# Side-chain swaps in a minibinder against GTP-binding protein A

The target was the AIG1-type G domain of GTP-binding protein A from Dictyostelium discoideum.

Target sequence: QNECNVLLLGRTGVGKSSTLNTVFGIDIPVHSSESCTQDPFTYSRVVNGFKLNIIDTPGFLDSQGELVDSNNMIKIQRYLSGKTIHCVLFVEKFTETRFDGAHQLVINQFTEKLGPQLWRNAAVVLTYANSVLPDSCYDGFDEEDDVGPWKKHYEARALQFRKFFAGILAQLPQDDYPPKHIPVYAMENSRRCKRNEQGQRVLIDGTPCLHLLISGLLKMVDPKTAFLFMGHLRAKNK

Starting binder: MDKFTQKEIEDYKQFVREDAIEGDEQMTDEQKELLKKSLEKANDSEGLSKLLRKAALINLDAFLKIQ

Structure prediction before any mutation:
Amino acid sequence: QNECNVLLLGRTGVGKSSTLNTVFGIDIPVHSSESCTQDPFTYSRVVNGFKLNIIDTPGFLDSQGELVDSNNMIKIQRYLSGKTIHCVLFVEKFTETRFDGAHQLVINQFTEKLGPQLWRNAAVVLTYANSVLPDSCYDGFDEEDDVGPWKKHYEARALQFRKFFAGILAQLPQDDYPPKHIPVYAMENSRRCKRNEQGQRVLIDGTPCLHLLISGLLKMVDPKTAFLFMGHLRAKNK
Amino acid sequence: MDKFTQKEIEDYKQFVREDAIEGDEQMTDEQKELLKKSLEKANDSEGLSKLLRKAALINLDAFLKIQ
């Protein structure tokens, strides 16, 4: 009755399960979320009559980001039929520079079948954000500057996604004040992630990544969903 | 703009009282007072929307302190 549906996109191995556990408090067994199944699957938790549904689409892309079976979109359309998608998360590794081909085809197919409004409440999550970058990313920086190359890389990734989504977001009604850019968050899900004095996970530049991600998600969804979602997160950690 | 029925307004106001204000030991007295003031104003859809948004942000602060 009261529910939140989150559509999760991303190839196997990009840390989707870790992100789900960190952000949404869903314990997803590696077997069920990392299986070779081609079918969409929903991970659910109910607290106080509120149902949080995470809809995973593992059958579109292999571990290298190539399409597995382009006919799976018909299954996805049926699975999503009649459901309101409150939030979309596109998950990819922070160090991955590739965003073309198969990912763009999948996004374009969802846009064609479900409409561009799907992306009004969408965000990109770049995982493993504290990983060491390739050596070439440090060209032109002092040998001791770890933050400069990291920020430049993050900005380039954000620009890459924003350029792609700009045409989709421009299709949204302008009198509804649509976002100009898809938000792109960096996230480190490791239990060993450095924490600030408040106990918050931080990126190498000190950014409190979980706070920013959850705050951004709460601002995207309607007020009812934001309130119920936070009630769910609080119940998980009690 | 979200539209709530009058029943939904009353149901969600009661939910905020029970789960956020009365049931959350981690919420400060200052935060509880802010919600109580917002509850008094939540008599239409706009007021309820503001209440629910405020409650969500207060819950986020509390959640992050225990991470």
């Amino acid at each position: 009755q009261n529910e939140c549906n989150v559509l999760l996109l991303g190839r196997t191995g990009v840390g989707k399960s870790s992100t789900l556990n960190t952000v949404f408090g869903i314990d997803i067994p590696v077997h069920s979320s990392e299986s070779c199944t081609q079918d969409p699957f929903t991970y659910s938790r109910v607290v106080n009559g509120f149902k949080l549904n995470i809809i995973d689409t593992p059958g579109f892309l292999d571990s290298q980001g190539e399409l597995v079976d382009s006919n799976n979109m018909i299954k996805i359309q049926r699975y999503l039929s009649g459901k309101t998608i409150h939030c979309v998360l596109f998950v990819e590794k922070f160090t991955e520079t590739r965003f073309d081909g198969a990912h763009q085809l999948v996004i374009n197919q969802f846009t064609e079948k479900l409409g561009p409004q799907l992306w009004r409440n969408a965000a990109v999550v770049l995982t493993y954000a504290n990983s060491v970058l390739p050596d070439s990313c440090y060209d032109g920086f002092d040998e001791e500057d770890d933050v400069g190359p990291w920020k430049k890389h993050y900005e380039a990734r954000a620009l890459q996604f924003r350029k792609f989504f700009a045409g989709i977001l421009a299709q949204l009604p302008q009198d509804d004040y649509p976002p100009k850019h898809i938000p792109v968050y960096a996230m480190e899900n490791s239990r060993r992630c450095k924490r600030n004095e408040q106990g918050q996970r931080v990126l190498i530049d000190g950014t409190p990544c979980l706070h920013l991600l959850i705050s951004g998600l709460l601002k995207m969804v309607d007020p009812k969903t934001a309130f119920l979602f936070m009630g769910h997160l609080r119940a998980k950690n009690k | 703009m979200d539209k709530f029925t009058q029943k939904e307004i009353e149901d969600y106001k009661q939910f905020v009282r029970e789960d956020a204000i009365e049931g959350d030991e981690q919420m400060t007295d200052e935060q509880k007072e802010l919600l109580k003031k917002s509850l008094e104003k939540a008599n239409d859809s706009e007021g309820l929307s503001k209440l629910l948004r405020k409650a969500a942000l207060i819950n986020l602060d509390a959640f992050l302190k225990i991470q």

The structures and outcomes described here were all predicted by computation, and none was verified by measurement.

## R53→S

The binder bearing R53→S was predicted to stick about as well as the starting design, which remained the incumbent, or best design so far. On binder helix 3, R53 had hydrogen-bonded to the backbone of target L218 and V221 and rested against P223. Serine is probably too short to do the same, but the new complex could not be modelled reliably.

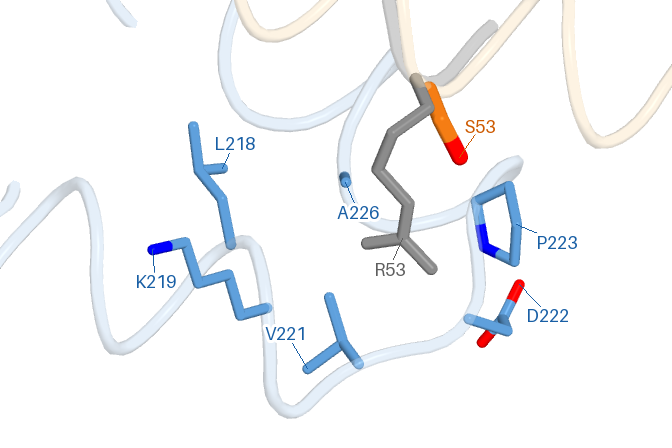
R53→S near target L218, V221 and P223, with the old side chain in gray, the new one in orange and target residues in blue. Each close-up shows one of several predicted models, with close polar atoms joined by dashes; only those that persist from model to model count as bonds in the text.

## L52→M

Here is what L52→M did: it slightly lowered predicted affinity. The helix 3 leucine had nestled against target P223, K224 and F227. A longer, more flexible methionine may have fitted less snugly, although its placement was too uncertain to tell.

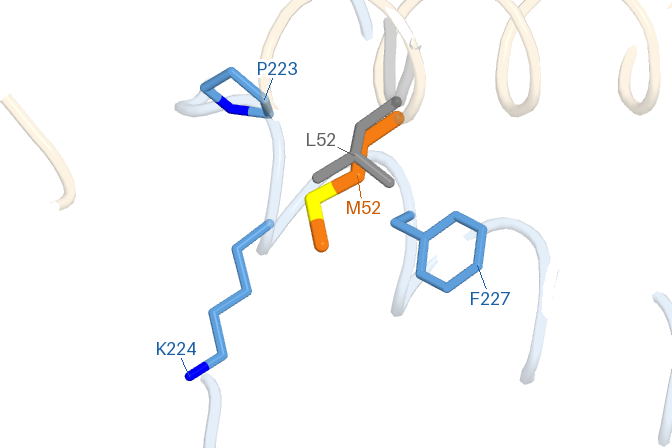
L52→M beside target P223, K224 and F227.

## R53→I

The R53→I variant's computed affinity seemed about the same as the incumbent's. Isoleucine's side chain cannot form arginine's hydrogen bonds to the target backbone, so the tie hinted that those bonds added little. No dependable structure emerged to check that idea.

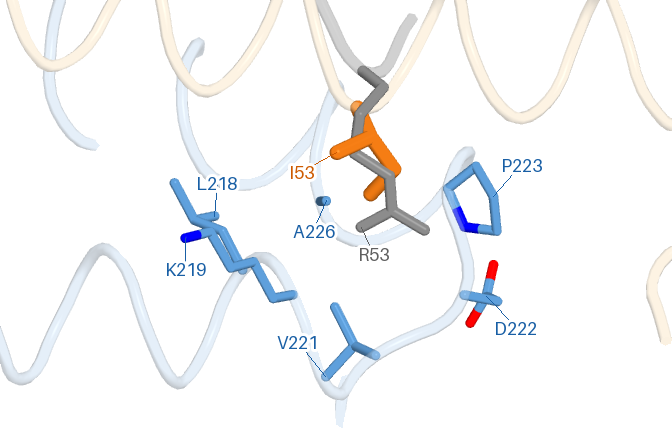
R53→I near target L218, V221 and P223.

## D24→E/L52→I

With D24→E/L52→I on the binder, predicted binding was roughly flat. D24, on helix 1, had formed a salt bridge with target R234, while L52 had touched target P223, K224 and F227. One swap kept the negative charge and the other the hydrophobic bulk, which may explain the tie, but the new contacts were unresolved.

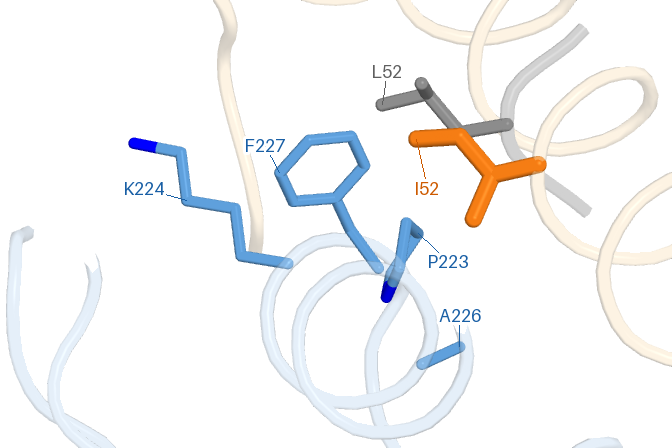
The L52→I swap beside target P223, K224 and F227.

## F63→W

The F63→W variant was built from the incumbent and was predicted to be the far stronger binder. Near the end of helix 3, phenylalanine had lain against target I214, M230, L233 and N237. Tryptophan kept I214, M230 and L233 and reached L210 and R234, while binder Q26 lost its hydrogen bond to target R234.

In later modelling of this design, W63 also touched target N237 and hydrogen-bonded to the backbone of L233. A broader ring with an NH donor plausibly suited this largely hydrophobic patch, though contacts alone could not establish the cause. This design became the incumbent.

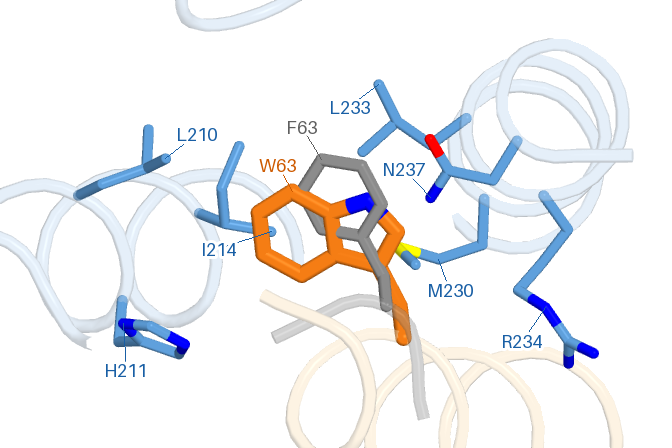
F63→W among target L210, I214, M230, L233 and R234.

## F15→Q

With F15→Q, predicted binding went up. This helix 1 position leaned on target F227 both before and after the swap, so the contacts did not explain the gain. Glutamine may simply be more comfortable where a side chain also meets water. The swap joined W63 in the new incumbent.

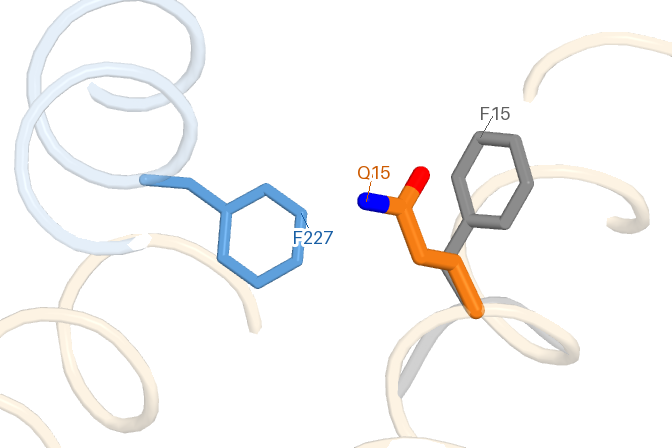
F15→Q beside target F227, with the old binder laid onto the new pose.

## R53→Q

The binder bearing R53→Q was expected to hold the target less well than the incumbent. Glutamine gave up arginine's backbone hydrogen bonds and only grazed target L218, K219 and P223. New hydrogen bonds from binder G23 and D61 to target K236 and H211, respectively, evidently did not compensate. Since serine and isoleucine had been tolerated in the starting binder, losing arginine's bonds was an incomplete explanation.

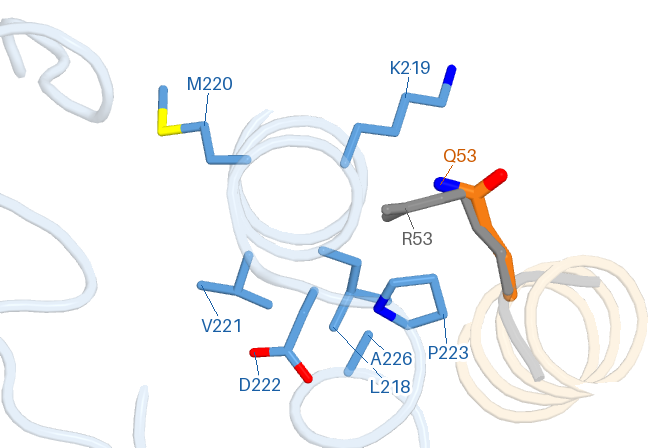
R53→Q near target L218, K219, V221 and P223.

## N59→Q

Swapping N59→Q left modelled affinity essentially unchanged. The helix 3 asparagine had touched target M230 and hydrogen-bonded to R234, whereas glutamine merely rested on R234. Small gains elsewhere, such as binder A56 meeting target L218, may have balanced the losses. The incumbent kept N59.

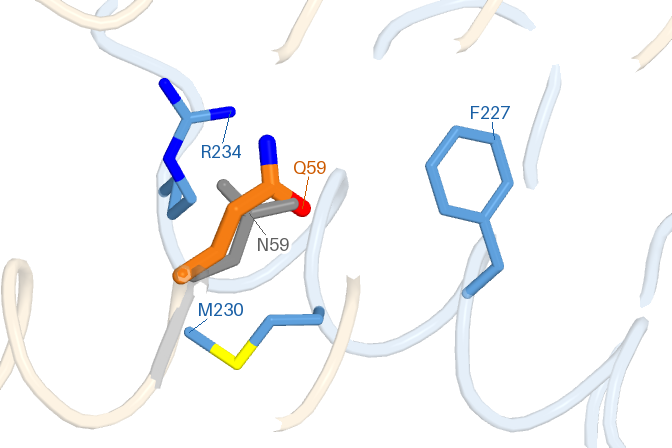
N59→Q beside target M230 and R234.

## R53→Y

The R53→Y variant's predicted affinity appeared to match the incumbent's. Tyrosine lay against target L218 and K219, perhaps making up in packing for the missing hydrogen bonds. Salt bridges shifted too: binder E22 paired with target K238, while binder D24 let go of target R234. The swap was not kept.

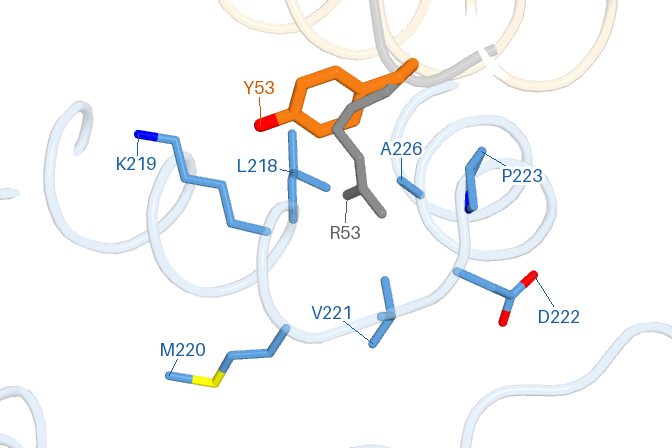
R53→Y near target L218, K219 and P223.

## W63→Q

Putting W63→Q on the binder left computed binding about level, and the incumbent stood. Glutamine abandoned tryptophan's hydrophobic contacts, touching target R234 and making a backbone hydrogen bond to N237. Binder D19 and E22 replaced D24 as salt-bridge partners of target R234, which may have compensated. The tie showed that ring size alone could not explain the earlier gain from tryptophan.

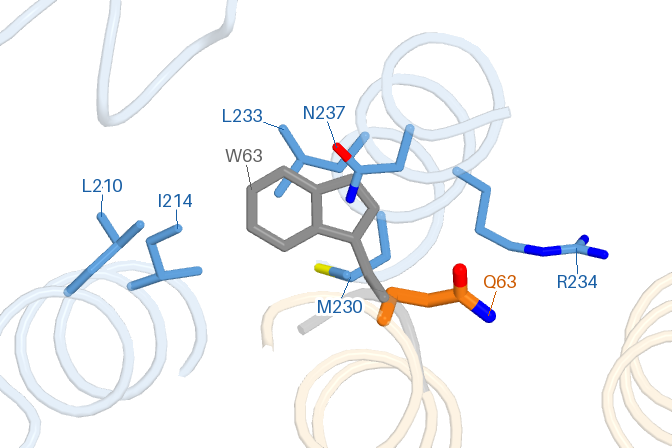
W63→Q among target I214, M230, R234 and N237.

## N59→Y/L60→T

Built from the incumbent, N59→Y/L60→T was predicted to be the far weaker binder. Tyrosine added contact with target F227 but lost asparagine's hydrogen bond to R234. Next door on helix 3, L60 had spanned target I214, S215, L218 and M230, whereas the smaller, more polar threonine reached only I214. Underfilling that hydrophobic surface was a likely cause, although neither swap was tried alone.

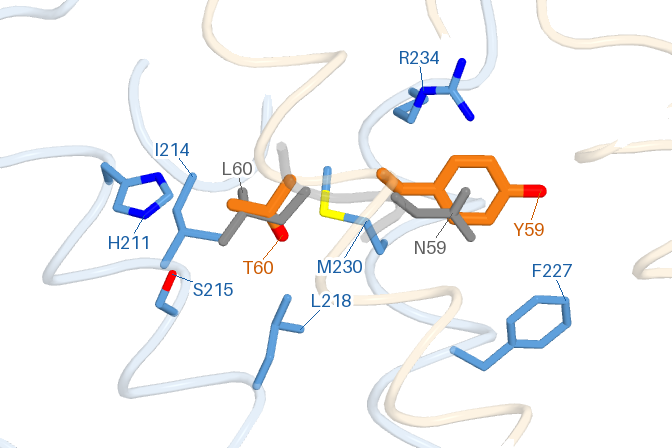
N59→Y/L60→T near target I214, L218, F227, M230 and R234.

## W63→G/I66→N

After W63→G/I66→N, predicted binding more or less stayed put, as did the incumbent. Glycine made no lasting contact, and position 66, further along helix 3, traded packing on target N237 for a faint brush with R195 and G199. Binder A56 reached target L218 and binder D61 hydrogen-bonded to target H211, but these modest gains did not readily explain how a whole tryptophan could be spared.

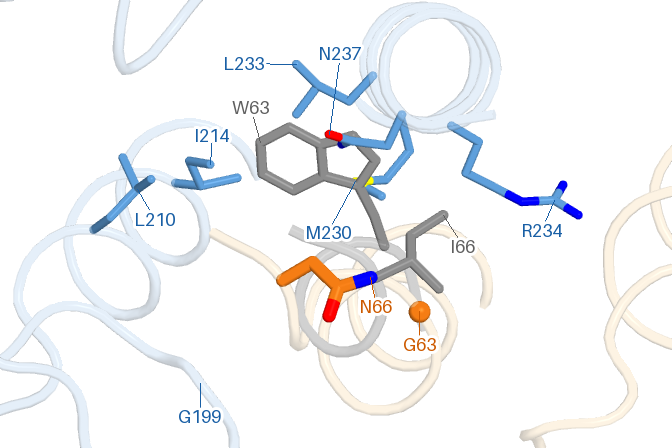
W63→G/I66→N near target G199, I214, L233 and N237.

## D24→W/L60→Y

The binder bearing D24→W/L60→Y was predicted to stick far worse than the incumbent, and it could not be placed on the target with confidence. Tryptophan removed the charge that had paired with target R234, while tyrosine may have been too bulky for leucine's place among target I214, L218 and M230. Either swap could have been responsible.

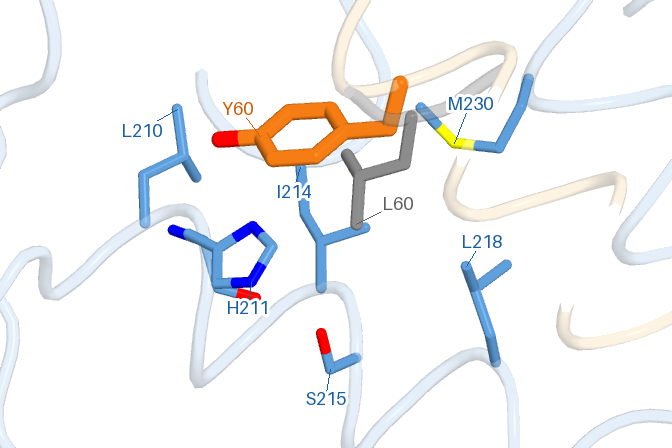
The L60→Y swap among target I214, S215, L218 and M230.

## D2→W/W63→V

Together, D2→W/W63→V lowered expected affinity. In the binder's opening loop, tryptophan replaced an aspartate that sat near the like-charged target D222, and it settled against D222 and P223. Valine kept contact with target M230 and R234 but lost L210, I214 and L233, and binder N59 lost its packing too. That thinner interface may have hurt, yet glutamine and glycine had been tolerated at 63, so valine could not simply be blamed.

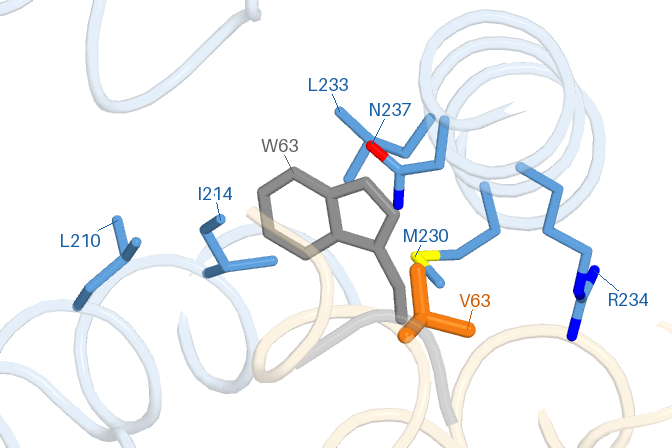
The W63→V swap near target I214, M230, L233 and R234.

## R53→M/L64→M

The R53→M/L64→M variant's computed affinity came out higher than the incumbent's. M53 exchanged arginine's hydrogen bonds for packing against target L218, P223 and A226, a nonpolar cluster that could suit a flexible hydrophobic chain. M64, late in helix 3, touched target L210 and H211 just as leucine had.

Elsewhere, binder D61 gained a hydrogen bond to target H211, and binder D24 lost its salt bridge. Neither swap could be credited alone, and both were carried into the new incumbent.

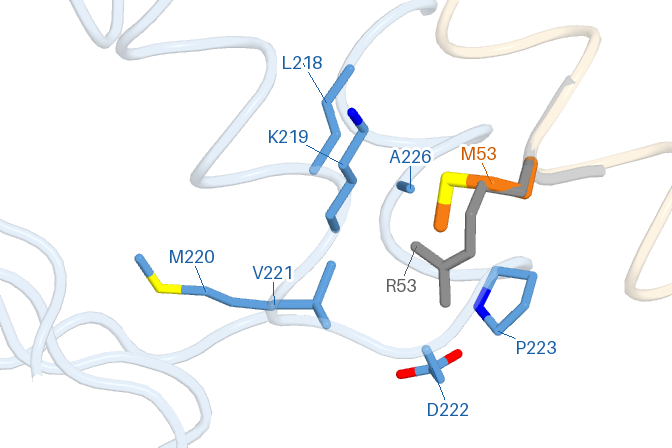
The R53→M swap beside target L218, P223 and A226.

## M53→W

With M53→W on the binder, predicted binding was down against the incumbent. Tryptophan retained methionine's partners and added target K219, but nearby binder L57 lost touch with target S215 and L218. The rigid ring may have made room for itself at its neighbour's expense.

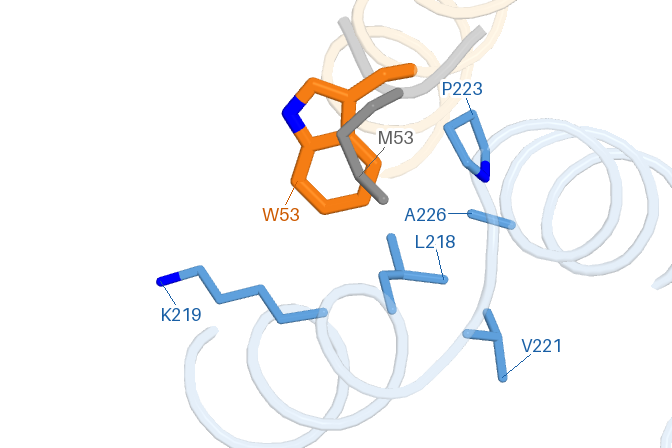
M53→W among target L218, K219, P223 and A226.

## M64→Y

The M64→Y variant was modelled as neither clearly stronger nor weaker than the incumbent. Tyrosine left target L210 and H211 for the loop of Q198, G199 and Q200, hydrogen-bonding to the backbone of Q198. Its polar tip apparently found an alternative site of similar worth. Methionine stayed.

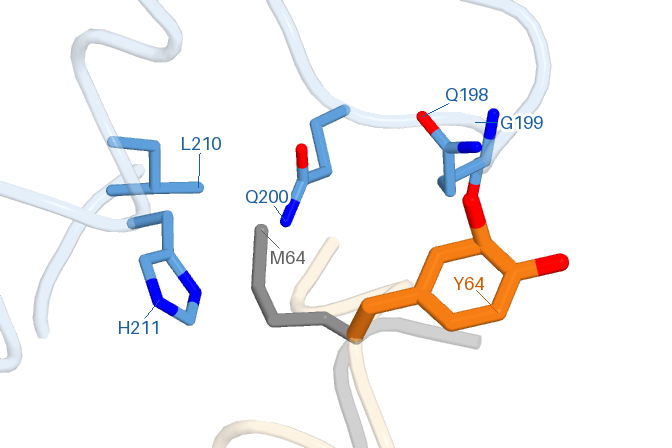
M64→Y near target Q198, G199, Q200, L210 and H211.

## L52→Y

With L52→Y, predicted binding fell sharply. Tyrosine touched the same target residues as leucine: P223, K224 and F227. However, binder Y12 and Q15 both came away from target F227, and binder M53 from target L218. The larger ring probably disrupted the packing around it, and the swap was dropped.

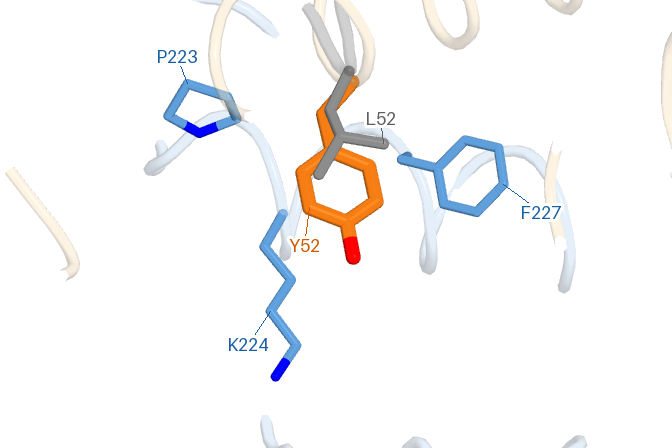
L52→Y beside target P223, K224 and F227.

## F15→Q/R53→M/F63→W/L64→M

The best design overall carried F15→Q/R53→M/F63→W/L64→M. It was predicted to bind far better than the start, with a confidently modelled interface.

Final binder: MDKFTQKEIEDYKQQVREDAIEGDEQMTDEQKELLKKSLEKANDSEGLSKLLMKAALINLDAWMKIQ

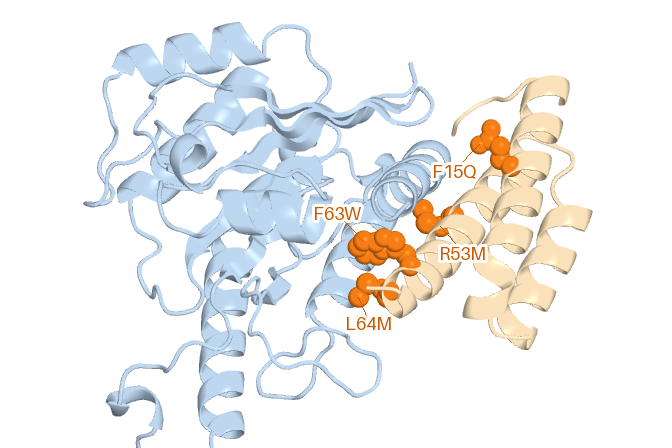
The whole final complex, with the target in pale blue, the binder in pale orange and the side chains that differ from the start as orange spheres.

## What this target wants from a binder

The predictions favored a hydrophobic face on binder helix 3, with leucine at 52 against target P223, K224 and F227, and leucine at 60 against target I214, L218 and M230. Methionines at binder positions 53 and 64 were favored as a pair. At 63, tryptophan did far better than phenylalanine, although ties with glutamine and with a glycine-bearing design suggested that a large ring was not essential.

On binder helix 1, glutamine was favored over phenylalanine at 15, where it joined Y12 and V16 around target F227. Acidic binder residues paired with target R234 and K238, though the partners varied between designs.

The predictions argued against tyrosine at binder position 52, and mildly against methionine there, as well as against glutamine or tryptophan at 53 and the D2→W/W63→V pair. They also favored leaving L60 alone: both designs that replaced it fared far worse, albeit each with a second swap.